# A nanobody against a plant serine/threonine phosphatase

The nanobody covered a largely hydrophobic surface of a flowering-plant protein-serine/threonine phosphatase, formed by strands, adjoining loops and a short helical stretch. All structures and outcomes here came from computation, not experiment.

Target: MCVEGLDDAAGTLAFGDHENDRRDGAAMERVCENNFVPFIRSGEWSDIGGRDYMEDAHVCISDLAKNFGSNSVDDEVISFYGVFDGHNGKDAAHYVRDNLPRVIVEDADFPLELEKVVKRSFVQTDSKFAEKFSHHKGLCSGTTALTAMIFGRSLLVANAGDCRAVLSRRGTAIEMSKDHRPCCMNERKRVESLGGYVDDGYLNGQLAVTRALGDWHLEVMKGTGRAGGGGAGGGPLSAEPELKMVTLSKDDEFLIIGSDGVWDSFSSQNAV

Starting nanobody: EVQLVESGGGLVQAGGSLRLSCVASGINYNGFLMAWYRQPPGNERDWVATIIGKGTLYADSVKGRFTVSRDNAKNTLYLQMNSLEPEDTATYYCWDFMNQIWGQGTLVTVSS

Predicted structure:
């Protein structure tokens, strides 16, 4: 049975040439829908990747500060888009979808120092999830998170997990994120330096990703276990995102954001 | 390896229509994300339309006039161009994201 909450775990943002379009009298009622075409997971291609009670979630906020009533300055609009690929239940993905944007806006340094704000907001949202679900079975759920923020001519992508964002610039694909998988050398080195290991492509034999929010039942991997090191927030499974920022120009055509289901389908078809 | 071959270009009167085709060949071809670009004479290549899965995106200059579609059984990407204007004159290229390849292009000339 299809779940009524089944969201498209992929999205595309188109960047228009403002000088060539003078028909903005029908000015976009919603910026997100004008330049963002949701990738619909219908009953055909995406049904295999999208379950009825699917753990994927997404969000599109055209004016981040206004959406939460925190507009302290009146001139710069920050758009926020996110894809959250959940696992072991829907609670983490839904919580992060609903709360990460608010944590960002309510940060004392927002909208200044945005890269620092976003980085710590991922970690803070992860901690708040643990508090909220401390006595709930949903604590065992986890999610990847990939977010894109557009402000002025800047695009900031923040990624924890194996979702991926790719920017098309003059027909050239520019990766705006790197997948956080155990097979990636930099992630493997980080994991191993913190006492974790990679077994058959899995972090500690259990997870296909090396970064995620949630999964608090995995105490050793989150670094909250009884090991002598007991490092706060420093375990092999990290909620800390990797960020990339670029300056947009009229050469930038579109950005594609997708969960691993989308990108793994490409990889499977192109193998051999 | 994957190859893309465009066809369907030609001379057409303003207000007319054309349908371009891009046939993909190759073992295990997957055209999940494909796009049309065009290069007007003496100008840089411009993005026209993208198809990703069942979703479509269009440049503002062609929205409402052009339709991108795909026939997976034939590994063919189409661009239906209606209400053509002289400004649509260009060489039209097919682009495949996963394979990072271009077709050779097909010329469309729209006469006033």
């Amino acid at each position: 049975m299809c779940v009524e909450g089944l969201d498209d775990a992929a999205g595309t943002l188109a960047f228009g040439d403002h000088e060539n379009d003078r028909r903005d009298g029908a000015a976009m009622e919603r910026v997100c829908e004008n330049n963002f075409v949701p990738f619909i997971r219908s009953g055909e291609w995406s049904d295999i990747g999208g379950r009825d009670y699917m753990e994927d979630a997404h969000v599109c906020i055209s004016d981040l500060a206004k959406n939460f009533g925190s507009n302290s300055v009146d001139d710069e609009v920050i758009s926020f888009y996110g894809v959250f690929d959940g696992h072991n239940g829907k609670d983490a993905a839904h919580y992060v979808r609903d709360n990460l944007p608010r944590v960002i806006v309510e940060d004392a340094d927002f909208p200044l120092e945005l890269e620092k704000v976003v980085k710590r907001s991922f970690v803070q949202t992860d901690s708040k999830f643990a508090e909220k679900f401390s006595h709930h079975k949903g604590l065992c759920s986890g999610t990847t998170a990939l977010t894109a923020m557009i402000f002025g001519r800047s695009l900031l992508v923040a990624n924890a997990g194996d979702c991926r964002a790719v920017l098309s610039r003059r027909g050239t694909a520019i990766e705006m994120s790197k997948d956080h998988r155990p097979c990636c050398m930099n992630e493997r080195k980080r994991v191993e330096s913190l006492g974790g290991y990679v077994d058959d492509g899995y972090l500690n034999g259990q997870l296909a990703v090396t970064r995620a929010l949630g999964d608090w039942h995995l105490e050793v991997m989150k670094g909250t276990g009884r090991a002598g090191g007991g490092g706060a927030g420093g375990g092999p499974l990290s909620a800390e995102p990797e960020l990339k920022m670029v300056t947009l120009s009229k050469d930038d055509e579109f950005l594609i954001i997708g969960s691993d289901g989308v990108w793994d389908s490409f990889s499977s078809q192109n193998a051999v | 390896e994957v190859q893309l071959v465009e066809s369907g270009g030609g001379l057409v009167q303003a207000g007319g229509s054309l349908r371009l085709s891009c046939v993909a060949s190759g073992i295990n071809y997957n055209g999940f994300l494909m796009a049309w670009y065009r290069q007007p004479p003496g100008n840089e290549r411009d993005w026209v339309a993208t198809i990703i899965g069942k979703g479509t995106l269009y440049a503002d200059s062609v929205k409402g006039r052009f339709t991108v579609s795909r026939d997976n059984a034939k590994n063919t990407l189409y661009l239906q161009m209606n209400s053509l204007e002289p400004e649509d004159t260009a060489t039209y290229y097919c682009w495949d994201f996963m394979n990072q390849i271009w077709g050779q292009g097909t010329l469309v000339t729209v006469s006033s």

Numbering runs sequentially along each chain, not by an antibody scheme. Every change was made in the binder, and each candidate was compared with the parent sequence, the best design up to that point.

## Ile52 to Thr, Leu57 to Phe, Met98 to Ala

Predicted affinity fell steeply. In the parent, CDR2's Ile52 had met target Phe39, Leu57 had covered target Thr12, Ala14 and Val37, and CDR3's Met98 had touched target Phe266. The candidate could not be placed reliably, perhaps because two greasy side chains shrank while another grew.

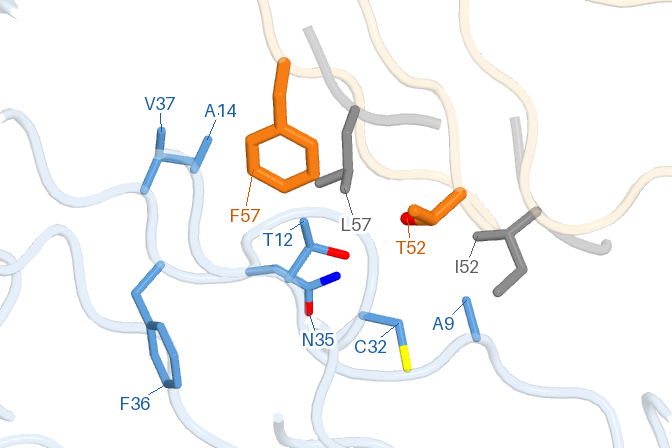
Leu57 to Phe and Ile52 to Thr near target Thr12, Ala14 and Val37, with old side chains gray, new ones orange and target residues blue. Here and below, any dashes link polar atoms that lie close in one sampled model; some don't hold up in repeat predictions, and the text doesn't count them.

## Leu33 to Phe, Gly53 to Pro, Leu57 to Phe

Modelled binding deteriorated sharply. CDR1's Leu33 had rested against target Ile256 and Phe266, and Gly53 had grazed target Phe39. No dependable pose emerged; the rings may have crowded the interface, or proline may have strained CDR2.

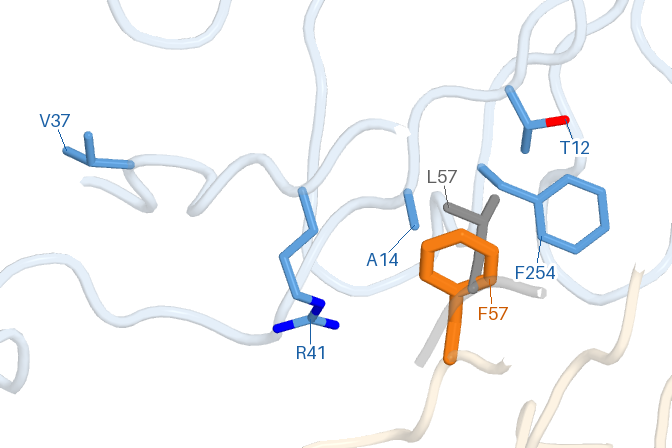
Leu57 to Phe beside target Thr12, Ala14 and Val37.

## Asn28 to Leu, Phe32 to Ile, Leu33 to Tyr

These CDR1 changes presumably made a far inferior binder. Asn28 had only skimmed the target, but Phe32 had engaged target Phe39, Val262 and Phe266. Removing that ring while enlarging its neighbor plausibly spoiled the fit, though the new placement was uncertain.

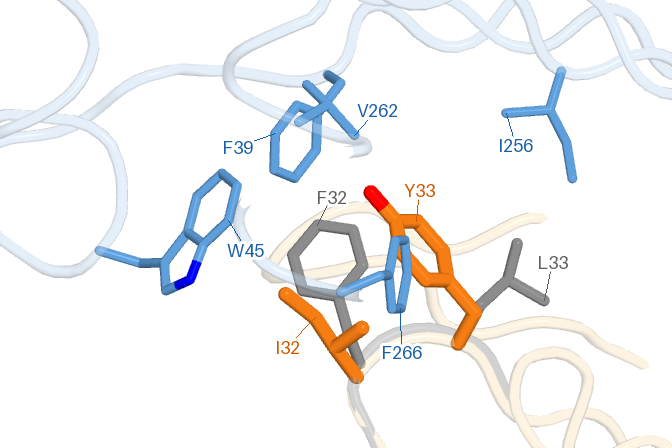
Phe32 to Ile and Leu33 to Tyr, overlaid on the parent pose near target Ile256, Val262 and Phe266.

## Phe32 to Leu, Leu33 to Lys, Trp95 to Glu

This candidate was expected to bind much less avidly, and its orientation was unresolved. Binder Trp95 had lain over target Gly171, where the absence of a side chain lets a flat ring approach the backbone. Charges replacing both it and Leu33 would probably be costly to bury.

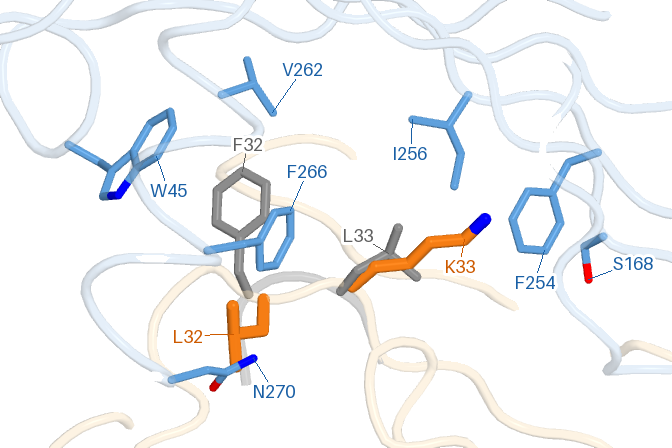
Phe32 to Leu and Leu33 to Lys, overlaid on the parent pose near target Ile256 and Phe266.

## Phe32 to Glu, Leu33 to Arg, Phe97 to Thr

The model gave a far weaker binder with no trustworthy pose. CDR3's Phe97 had contacted target Val166, Ala173 and Trp263. Charged or polar groups at all three binder positions likely shed water without finding compensating partners.

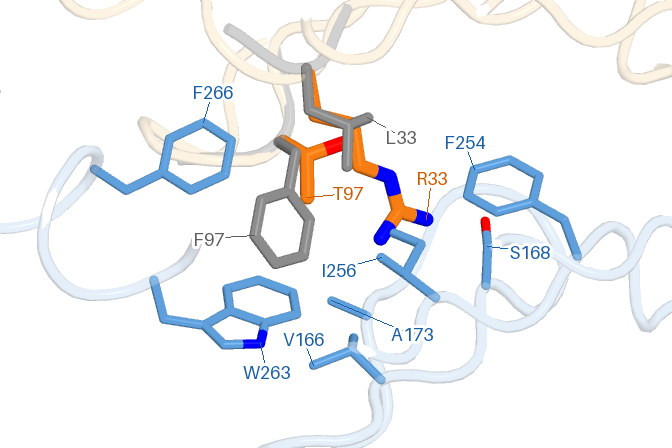
Leu33 to Arg and Phe97 to Thr, overlaid on the parent pose near target Val166, Ile256 and Trp263.

## Thr50 to Met, Ile52 to Leu, Leu57 to Tyr

These CDR2 changes decreased predicted affinity. Binder Thr50 had sat against target Phe254. The replacements all offered hydrophobic surface, suggesting a problem of shape, but the pose was too doubtful to show where.

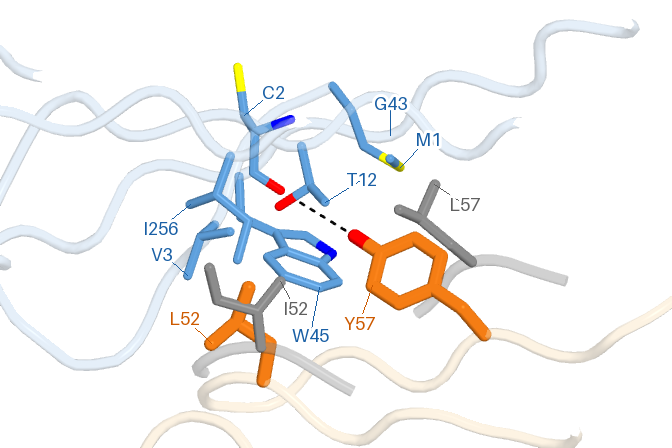
Leu57 to Tyr and Ile52 to Leu with target Val3, Thr12, Trp45 and Ile256.

## Phe32 to Leu, Leu57 to Asp, Met98 to Glu

Computed affinity declined severely, and no convincing complex formed. Binder Phe32 and Met98 had shared target Phe266, while Leu57 had faced mostly nonpolar side chains. Carboxylates seem poorly suited to either surface.

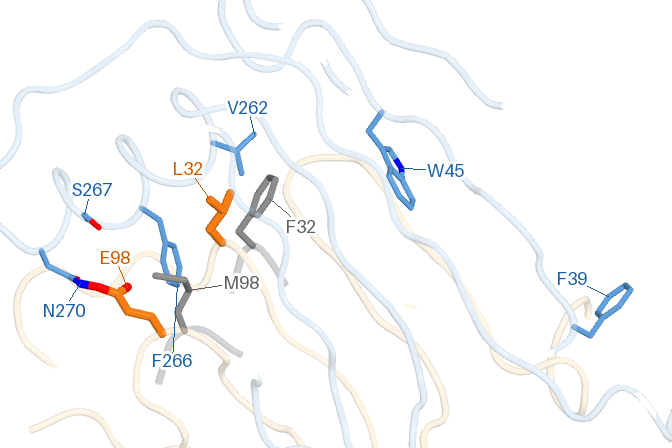
Phe32 to Leu and Met98 to Glu near target Val262 and Phe266.

## Leu33 to Tyr, Gly53 to Trp, Leu57 to Thr

Predicted binding suffered badly, leaving the placement uncertain. The candidate added bulk where the parent met target Ile256 and Phe39, and offered less hydrocarbon to target Thr12, Ala14 and Val37. Either could have contributed.

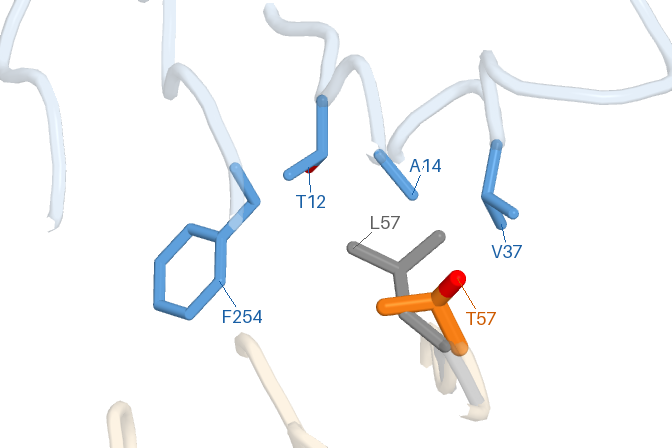
Leu57 to Thr, overlaid on the parent pose beside target Thr12, Ala14 and Val37.

## Ile52 to Val, Leu57 to Ile, Asn99 to Arg

These changes presumably made a superior binder. Val52 gave up target Phe39 and only brushed Ile256, while Ile57 traded the old leucine's contacts for target Phe254. In CDR3, Asn99 had grazed target Asn270; arginine added light touches to target Phe266 and Gln269. Framework Tyr37 also gained a hydrogen bond to the backbone of target Gly171. Compact, branched side chains may have let CDR2 settle better, although no change was tested alone. This candidate became the parent sequence.

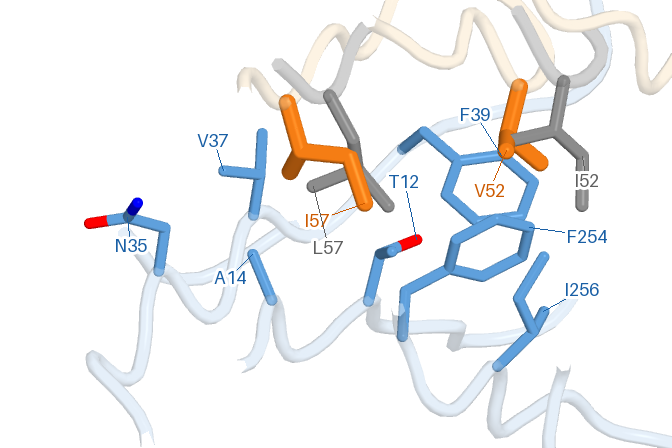
Leu57 to Ile and Ile52 to Val among target Thr12, Phe39, Phe254 and Ile256.

## Leu33 to Ile, Gly55 to Ser, Phe97 to Leu

This candidate was predicted to bind far more avidly. Leu33 had by now contacted only target Ile256; isoleucine also reached target Trp263. Leu97 kept target Ala173 and Phe254 but released Val166 and Ser168. Binder position 55 made no lasting contact before or after.

The pose shifted, bringing binder Trp95 against target Thr172 and taking binder Phe32 off target Phe266. The reshaped hydrophobic pair perhaps allowed better seating, though the contacts alone hardly explained so large a gain. All three changes were carried forward.

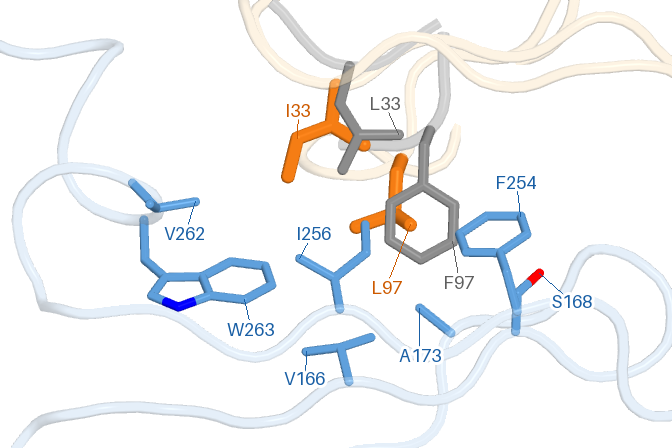
Phe97 to Leu and Leu33 to Ile near target Ala173, Phe254, Ile256 and Trp263.

## Asn30 to Leu, Lys54 to Gln, Leu97 to Ser

The result was a much weaker computed binder, with no settled pose. CDR1's Asn30 had only brushed target Ser265, and CDR2's Lys54 had leaned on target Glu4. Serine probably left target Ala173 and Phe254 poorly covered.

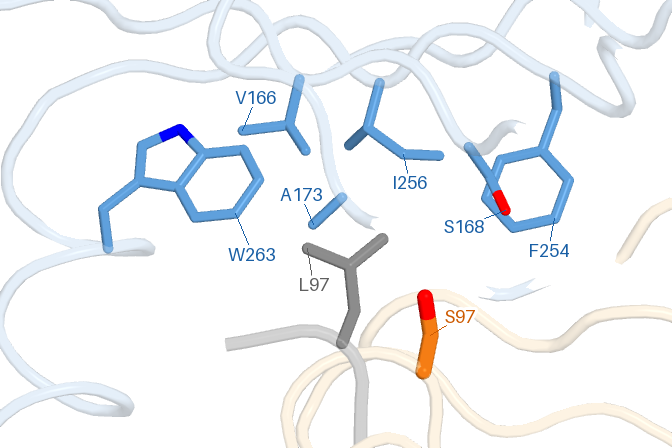
Leu97 to Ser near target Ala173 and Phe254.

## Asn30 to Phe, Lys54 to Arg, Leu97 to Lys

These changes greatly decreased modelled affinity, and the complex was ill defined. Arginine preserved the charge that had lain near target Glu4, whereas Lys97 brought a new charge toward target Ala173 and Phe254. The latter was the likelier culprit, though it was not isolated.

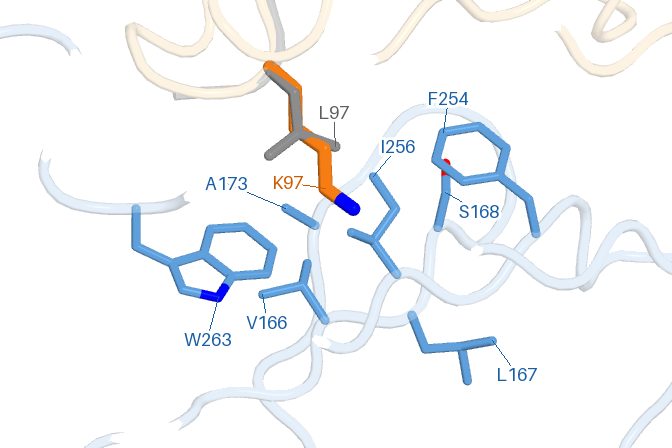
Leu97 to Lys, overlaid on the parent pose near target Val166, Ala173 and Phe254.

## Asn30 to Leu, Thr50 to Val, Val52 to Ile

Predicted affinity declined. Leu30 lost the faint contact with target Ser265, and Val50 kept target Phe254. Ile52 added target Phe39 to the Thr12 and Ile256 that valine had by then engaged, but binder Ile57 lost target Phe254. The extra methyl may have nudged CDR2 away from that ring.

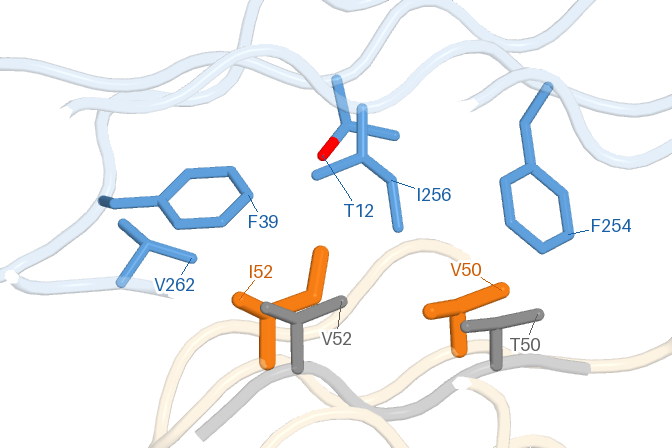
Val52 to Ile and Thr50 to Val near target Thr12, Phe39, Phe254 and Ile256.

## Lys54 to Leu, Ile57 to Glu, Leu97 to Glu

Modelled binding dropped drastically, with no credible placement. In the parent, binder Ile57 had covered target Thr12, Ala14 and Phe254, sharing that ring with Leu97. Two carboxylates there would presumably resist burial, and the positive charge near target Glu4 was gone too.

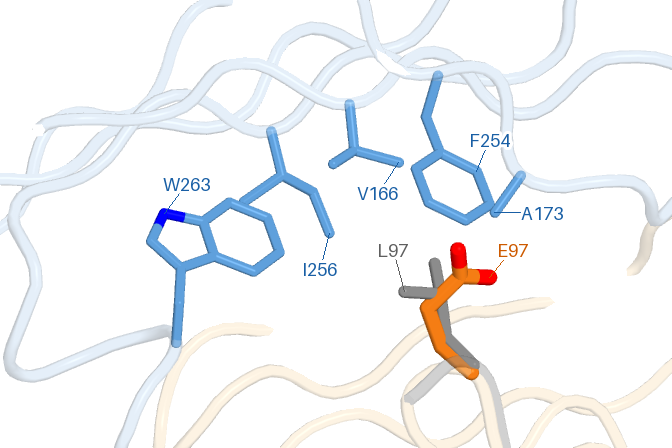
Leu97 to Glu, overlaid on the parent pose near target Ala173 and Phe254.

## Ile33 to Val, Ser55 to Asn, Met98 to Lys

This candidate was presumably an inferior binder. Asn55 newly contacted target Glu44 and Trp45, hydrogen bonding to the former's backbone. However, Val33 retained only target Ile256, losing Trp263, and Lys98 merely grazed target Asp264 and Phe266 where methionine had pressed against Trp263. As the pose moved, binder Trp95 left target Thr172 and Leu97 left target Phe254. The peripheral hydrogen bond apparently could not repay the lost central packing.

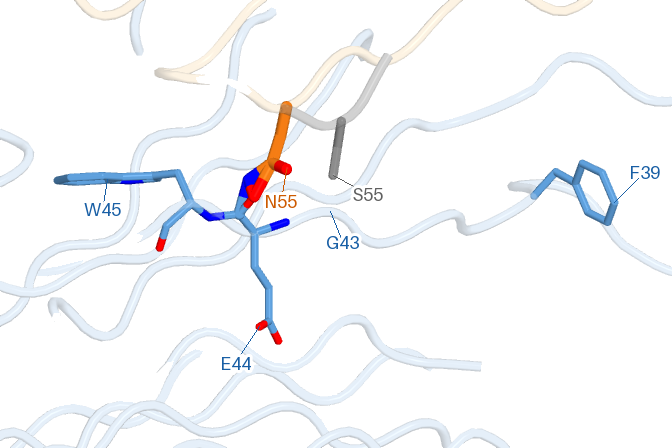
Ser55 to Asn beside target Glu44 and Trp45.

## Ile33 to Trp, Thr50 to Lys, Gln100 to Trp

This candidate was expected to bind far less avidly and could not be positioned with confidence. CDR3's Gln100 had only skirted target Thr172 and Ala173. Tryptophan may have overfilled Ile33's space against target Ile256 and Trp263, while lysine set a charge against target Phe254.

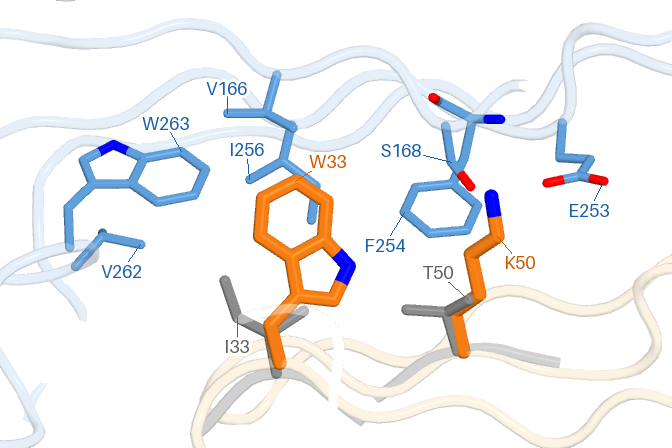
Ile33 to Trp and Thr50 to Lys, overlaid on the parent pose near target Phe254, Ile256 and Trp263.

## What this target wants from a binder

The best design carried Ile33, Val52, Ser55, Ile57, Leu97 and Arg99. It had a confidently modelled interface and was predicted to bind far better than the starting nanobody.

Final nanobody: EVQLVESGGGLVQAGGSLRLSCVASGINYNGFIMAWYRQPPGNERDWVATIVGKSTIYADSVKGRFTVSRDNAKNTLYLQMNSLEPEDTATYYCWDLMRQIWGQGTLVTVSS

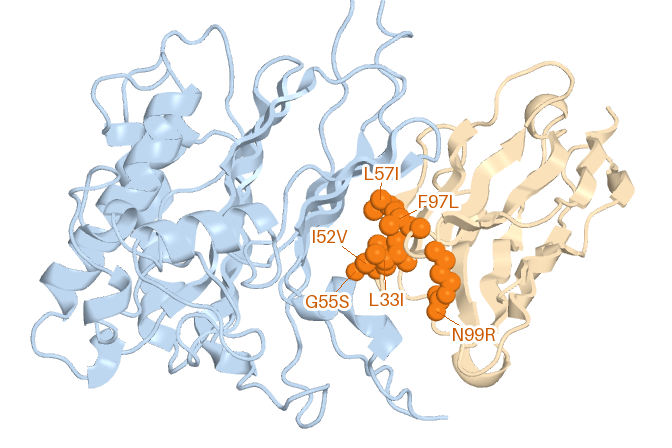
The final complex, with the target pale blue, the binder pale orange and side chains differing from the start as orange spheres.

The predictions favored modest, nonpolar side chains at the binder's center: Ile33 against target Ile256 and Trp263, Val52 against target Thr12 and Ile256, Met98 against target Trp263, and Ile57 and Leu97, joined by small Thr50, around target Phe254.

Binder aromatics flanked this core, with Phe32 on target Val262, Trp47 on target Phe254, and Trp95 and Trp102 over target Gly171. Framework residues supplied polar anchors: Tyr37 hydrogen bonded to target Ser168, Glu253 and the Gly171 backbone, and binder Glu44 formed a salt bridge with target Arg170.

Because changes always came in groups, individual preferences remain inferences. Still, the predictions argued against replacing Phe32, putting rings at binder positions 33 or 57, and bringing charged or small polar groups into the hydrophobic sites at 33, 57 and 97.